Side-chain changes in a minibinder against 7,8-dihydroneopterin aldolase

The starting design is a 70-residue minibinder that lays its second and third helices against the target, 7,8-dihydroneopterin aldolase from Bacteroidales. All structures and binding effects described here are computed, and none has been measured.

Target sequence: MKSFIHIDDIRLHACHGVLPQEQLTGNDYIINVRVGYDISRAMYTDDVADTLNYAEVYNIIKEEMNVPSKLIEHVAGRITDHLMASYADITSITLRITKLNPPMGADCNGAGVEITVTRGDA

Starting binder sequence: SEARRRFRTLKRQLKEIKRLKAEGKREAMVALIIEAIKTQAKIINGDGPPREVAEEAYEIFRYFQRLLAQ

The two are predicted to dock like this:
């Protein structure tokens, strides 16, 4: 069995970017995360200790989003590294960070990055 | 709730920003926009704002971005 824990459409304000206005006034972001984690034990024990607590995953994402970076690629790296280091039983992470209404002159709702990391892959 | 309290503060800031804009007081308007963005960020980054509060806070932030770009 493969199983995942996910948090959809996390909304945060943060000051990532290379433009001075982005660093001063920030942007609104949407974050989506999908974490590979074996939940088979929790499926029959009904015990929170037997699964990954998505509130803790959220707090790590929020913590890293509060530290400005020039590139959201760098933020994505920090989030996935932090999660992988904190939970040895995570098998994979898919993370999508979208900057809403980016200052790029395009008529779009957002622009961002999506990464998938797997434990043990080169 | 905390999100609703902060939203009332944001709405008061927005009213004053619109007044300063109408009076041509751009330096004071920009200073208050920066303060109001901090209020908006606390709403968005807070614990579970009501959907309608979050959506309005987004629209207010977009309005601030337009004023700063002038």
């Amino acid at each position: 069995m493969k199983s995942f824990i996910h948090i959809d459409d996390i909304r945060l304000h943060a000051c990532h970017g290379v433009l001075p206005q982005e660093q001063l006034t920030g942007n609104d972001y949407i974050i989506n995360v999908r974490v590979g984690y074996d939940i088979s034990r929790a499926m029959y024990t009904d015990d929170v200790a037997d699964t990954l607590n998505y509130a803790e995953v959220y707090n790590i994402i929020k913590e890293e989003m509060n530290v400005p970076s020039k590139l959201i690629e760098h933020v994505a790296g920090r989030i996935t590294d932090h999660l992988m280091a904190s939970y040895a039983d995570i098998t994979s992470i898919t993370l999508r960070i979208t900057k809403l209404n980016p200052p790029m002159g395009a008529d779009c709702n957002g622009a961002g990055v999506e990464i998938t990391v797997t434990r043990g892959d080169a | 709730s905390e999100a609703r309290r902060r939203f009332r503060t944001l709405k008061r800031q927005l009213k004053e920003i619109k007044r300063l804009k109408a009076e041509g007081k751009r330096e004071a308007m920009v200073a208050l926009i920066i303060e109001a963005i901090k209020t908006q960020a606390k709403i968005i980054n807070g614990d579970g704002p009501p959907r309608e509060v979050a959506e309005e806070a987004y629209e207010i932030f977009r309005y601030f971005q337009r004023l700063l770009a002038q």

On binder helix 2, I34 and I37 rest on the target's helical residues L24 and T25, while A41 and I44 cover its strand residues R11, L12 and H13. Binder Q40 hydrogen-bonds to target H13 and D28, and binder N45 to target H13 and K62. From helix 3, F61 lies across target H13, N27 and D28, and Y58 meets target R11, D28 and L100. Binder R62 and L68 touch target N101 and T25, respectively.

Each mutant is made from, and compared with, the best design so far, called the template. Changes always refer to the binder.

What happens when F61R puts a charged side chain on helix 3? The mutant underperforms in silico by a wide margin. Phenylalanine covers target H13, N27 and D28, whereas the arginine version has no reliably modelled placement. Possibly a flexible cation cannot replace the flat ring, even with an acid nearby. F61 stays.

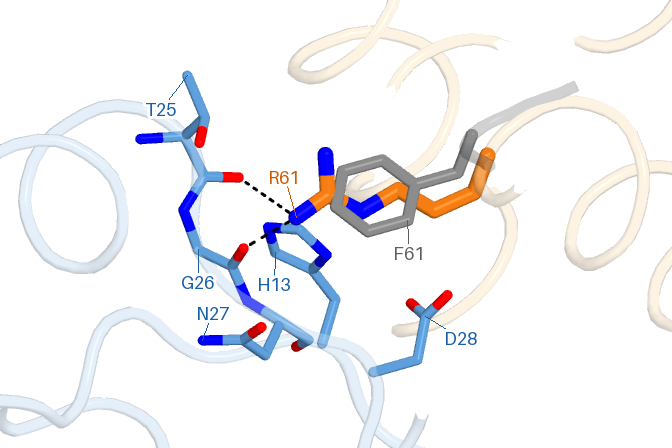
F61R, with the old side chain in gray, the new one in orange, and target H13, T25, G26, N27 and D28 in blue. Here and below, any dashes link polar atoms that lie close in one sampled model; the description keeps to bonds found in a majority of the models.

How does A41H, on helix 2, fare? The predicted effect is strongly negative. Alanine's methyl group sits against target H13, and with histidine the docking becomes uncertain. The ring's shape or polarity may suit this spot poorly, and the template keeps A41.

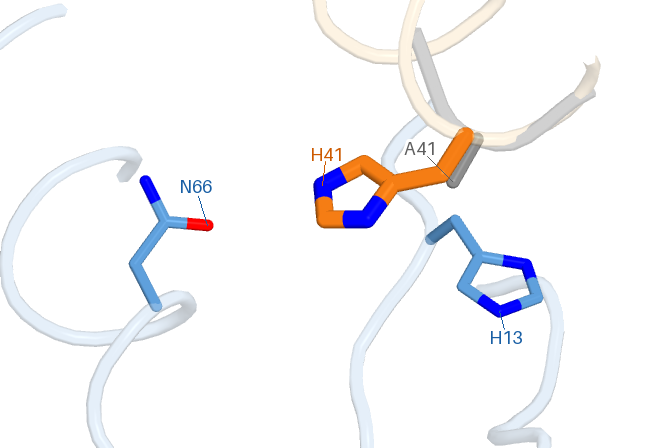
A41H beside target H13 and N66.

What comes of Y58R on helix 3? It outperforms the template in silico and takes its place. Tyrosine touches target R11, D28 and L100, while arginine keeps only the contact with R11, bringing like charges together. That would ordinarily be unfavorable, so the contacts do not explain the gain.

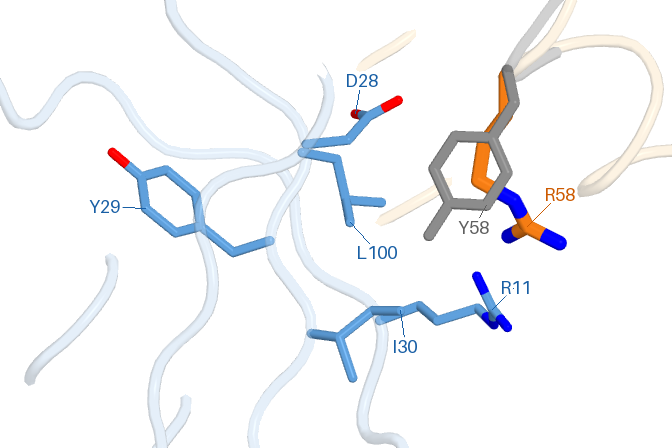
Y58R with target R11, D28, Y29, I30 and L100.

Does K21H, on helix 1, make a difference? The predicted effect is about neutral. Neither lysine nor histidine makes lasting contact with the target, which probably explains the indifference. The change is not carried forward.

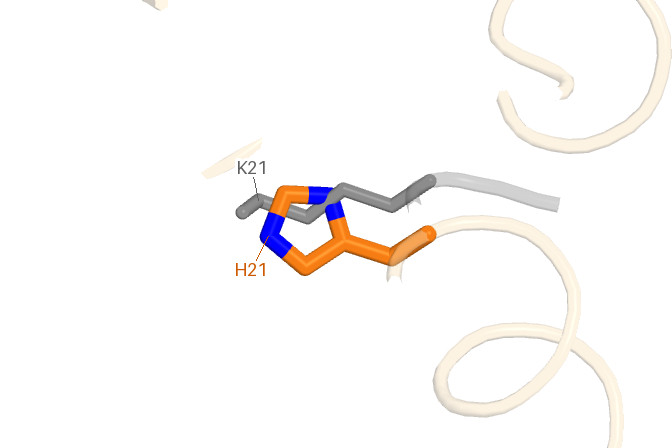
K21H, with no target residue near enough to draw.

What if F61H exchanges one ring for another? This mutant underperforms in silico. Histidine still touches target N27 and hydrogen-bonds to the backbone of target T25, but gives up phenylalanine's packing against target H13 and D28. Elsewhere, binder I44 reaches target H13, binder R58 meets target D28, and binder Q65 bonds to the backbone of target G26. These additions apparently cannot make up for the broader, less polar ring, so F61 remains.

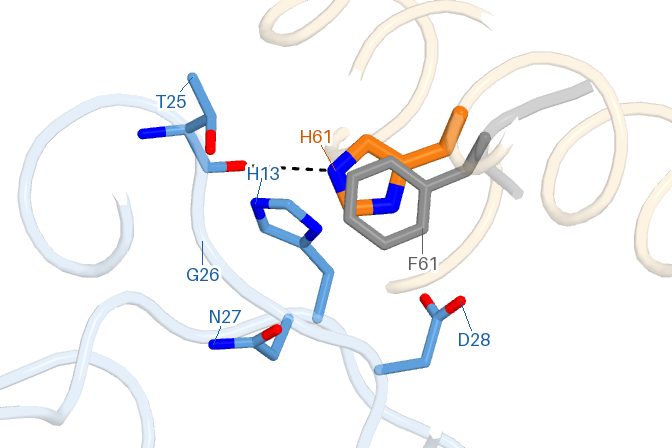
F61H facing target H13, T25, G26, N27 and D28.

How does the design respond to N45L on helix 2? The predicted effect is large and negative. Asparagine touches target L12, hydrogen-bonds to the backbone of target H13, and bonds through its own backbone to target K62. The leucine mutant cannot be placed with confidence. Leucine is similar in size but has no side-chain donor or acceptor, suggesting that the amide's bond matters. N45 is retained.

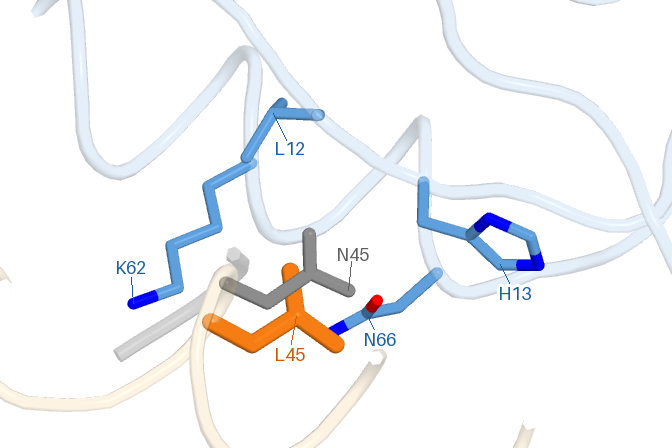
N45L laid onto the earlier design's pose, near target L12, H13, K62 and N66.

What does Q40R do on helix 2? Its predicted effect is positive, and R40 joins R58 in the template. Glutamine hydrogen-bonds to target H13 and D28. Arginine preserves the bond to H13 and forms a salt bridge with D28, and this pairing of opposite charges is a likely source of the gain.

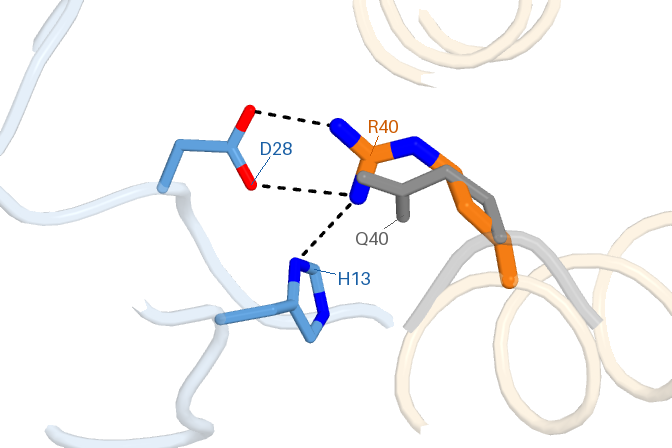
Q40R next to target H13 and D28.

What follows when R40Y and F61M are made together? The pair underperforms in silico and is set aside. Tyrosine trades arginine's salt bridge and hydrogen bond for packing against target H13 and D28 and a hydrogen bond to D28. Methionine only grazes target H13 and T25 in place of phenylalanine's broad contact, and binder L68 leaves target T25. The looser fit of helix 3 is a plausible cause, though this mutant cannot separate the two changes.

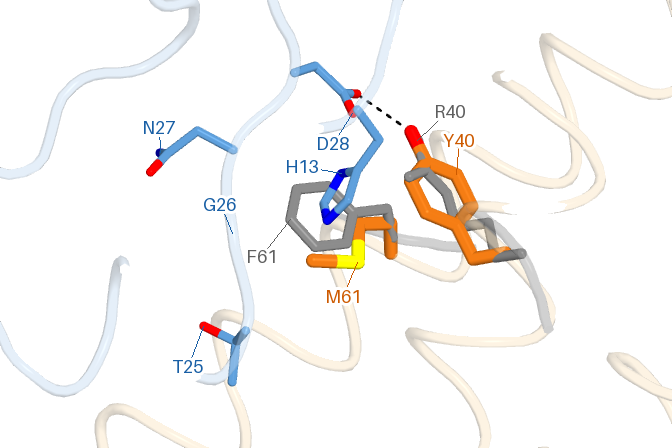
R40Y and F61M with target H13, T25, G26, N27 and D28.

How do two leucines on helix 2, I34L and R40L, compare with the template? They underperform it severely in silico. In the template, I34 leans on target L24 and R40 bonds to target H13 and D28, but the mutant yields no dependable arrangement. Leucine cannot make arginine's polar bonds, and it branches differently from isoleucine. Either difference could be responsible, and neither change is kept.

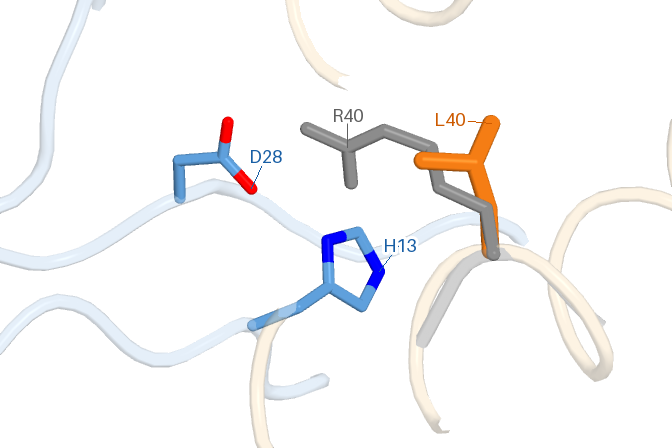
R40L laid onto the earlier design's pose, beside target H13 and D28.

What is the effect of I37M, also on helix 2? It is predicted to be strongly negative, so I37 stays. Methionine touches target T25 as isoleucine does, and binder I44 gains contact with target H13. However, binder F61 loses target H13 and binder L68 loses target T25. The stiffer, branched isoleucine may help seat the neighboring helix.

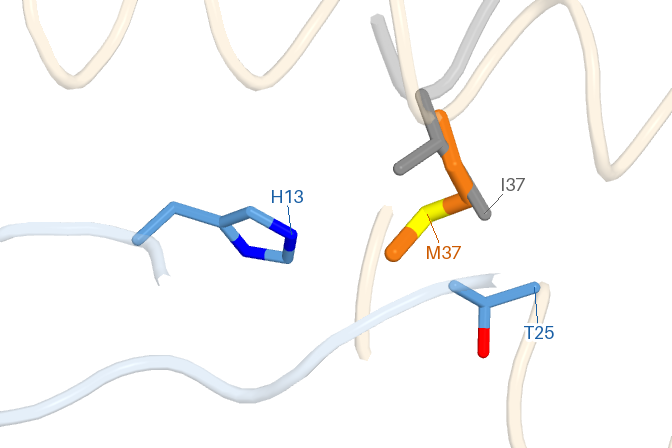
I37M near target H13 and T25.

Where does F61I leave the design? The predicted effect is negative, and the template stands. Isoleucine merely brushes target D28, where phenylalanine spans target H13, N27 and D28. Being hydrophobic seems insufficient here without the ring's reach and flat face.

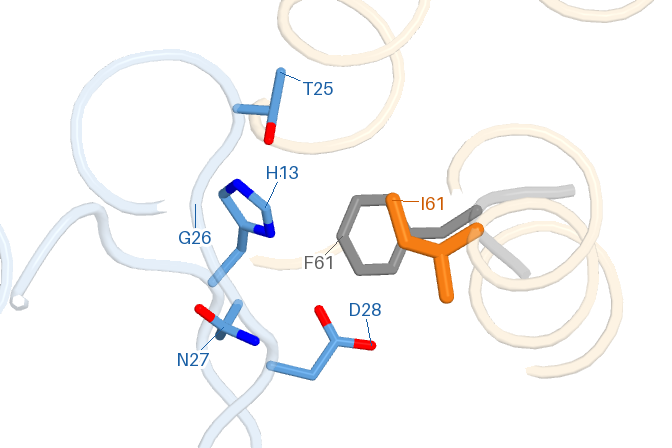
F61I opposite target H13, T25, G26, N27 and D28.

What about N45D combined with F61Y? This mutant underperforms heavily in silico and is dropped. It has no trustworthy bound structure to compare with N45's hydrogen bonds and F61's packing. Aspartate replaces the amide's hydrogen-bond donor with a negative charge, while tyrosine adds a hydroxyl that needs room and a partner. One or both may disturb the fit.

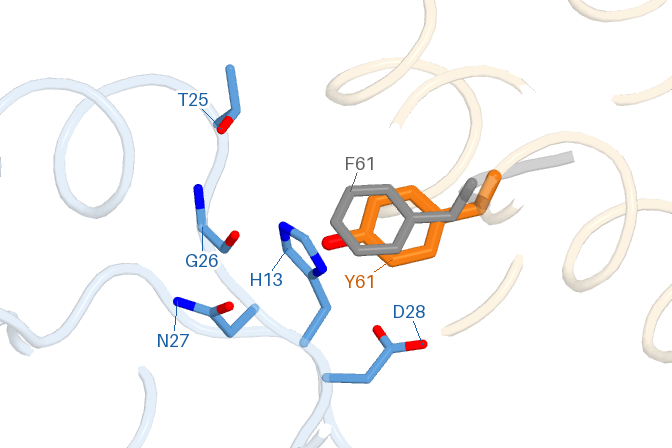
F61Y with target H13, T25, G26, N27 and D28.

Does lengthening an acid in a binder loop, D47E, alter the prediction? The mutant comes out roughly level with the template, which keeps D47. Aspartate forms a salt bridge with target K62, whereas glutamate has no persistent target contact. The bridge therefore seems to contribute little, as is common for charge pairs exposed to water.

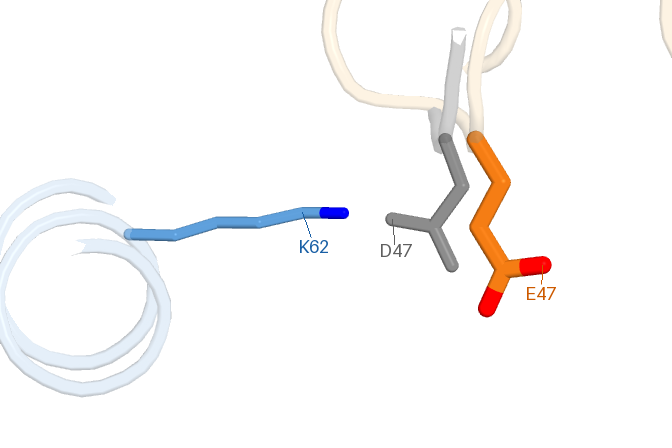
D47E and target K62.

What happens when A41L and I44A redistribute bulk along helix 2? The predicted effect is close to nil, and neither is adopted. Leucine touches target H13 as alanine did, while A44 gives up isoleucine's contact with target L12 and only skims target R11 and H13. Binder N45 and Q65 gain hydrogen bonds to target N66 and N27, respectively, and binder R62 meets target N101, but binder L68 parts from target T25. Gains and losses may cancel. Since leucine fits at position 41 in this setting, size alone is unlikely to explain the A41H result.

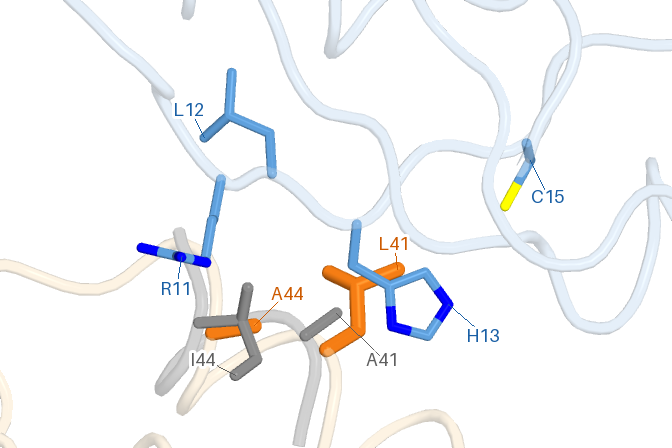
A41L and I44A alongside target R11, L12, H13 and C15.

How does the helix 2 pair A28E and R40Y perform? It outperforms the template in silico, and both changes are carried forward. Binder position 28 has no sustained target contact before or after. At position 40, arginine's bonds give way to a ring that lies against target H13 and D28 and hydrogen-bonds to D28. That blend of packing and polarity may help, but an indirect effect of binder E28 cannot be excluded. The result also hints that F61M was the liability in the earlier pairing with R40Y.

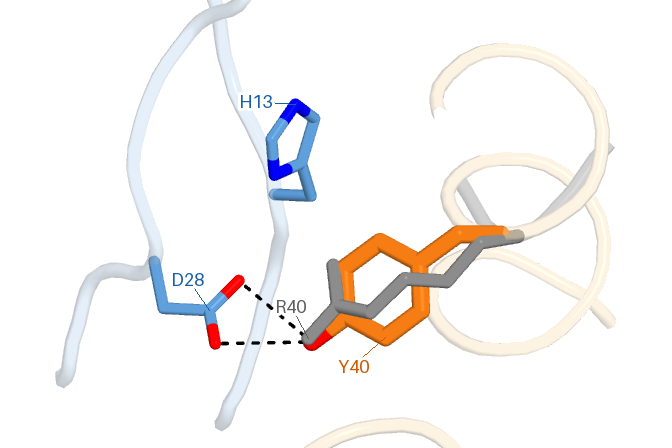
R40Y beside target H13 and D28.

What do F61L and Q65L do together on helix 3? Their predicted effect is sharply negative, and the template is unchanged. L61 makes only glancing contact with target H13 and D28, in place of the ring's packing. L65 loses glutamine's faint touch on target G26 and N27, and binder L68 comes away from target T25. Loss of the ring fits the other results at position 61, although Q65L may share the blame.

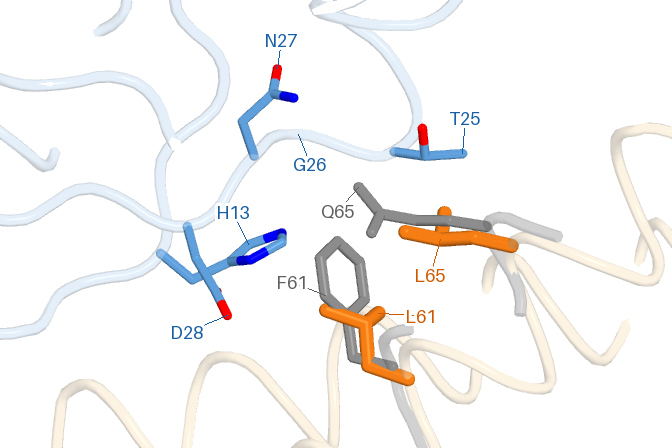
F61L and Q65L with target H13, T25, G26, N27 and D28.

The best design overall carries A28E, Q40Y and Y58R relative to the start. It far outperforms the starting design in silico, and its interface is predicted with confidence.

Final binder sequence: SEARRRFRTLKRQLKEIKRLKAEGKREEMVALIIEAIKTYAKIINGDGPPREVAEEAREIFRYFQRLLAQ

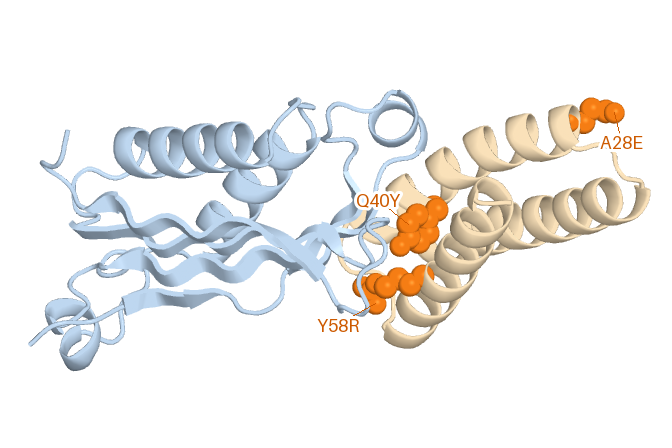
The whole final complex, with the target in pale blue, the binder in pale orange, and side chains that differ from the start as orange spheres.

For this target, the predictions favor a binder that packs closely around target H13 and D28. They prefer phenylalanine at binder position 61 over every alternative tried. At position 40 they favor a side chain that engages both of those target residues and bonds to the acid, either arginine or, in the best design and together with binder E28, tyrosine. Asparagine at position 45 supplies a hydrogen bond to the target backbone. Binder I34, I37 and L68 cover target L24 and T25, with the most direct evidence for isoleucine at 37, while nonpolar residues at 41 and 44 lie along the target strand. Arginine is favored over tyrosine at 58, for reasons the contacts leave open.

The predictions argue against replacing binder F61, removing the amide at 45, or placing histidine at 41 or methionine at 37, and against the paired leucines at 34 and 40. They are largely indifferent to the changes tried at binder positions 21 and 47.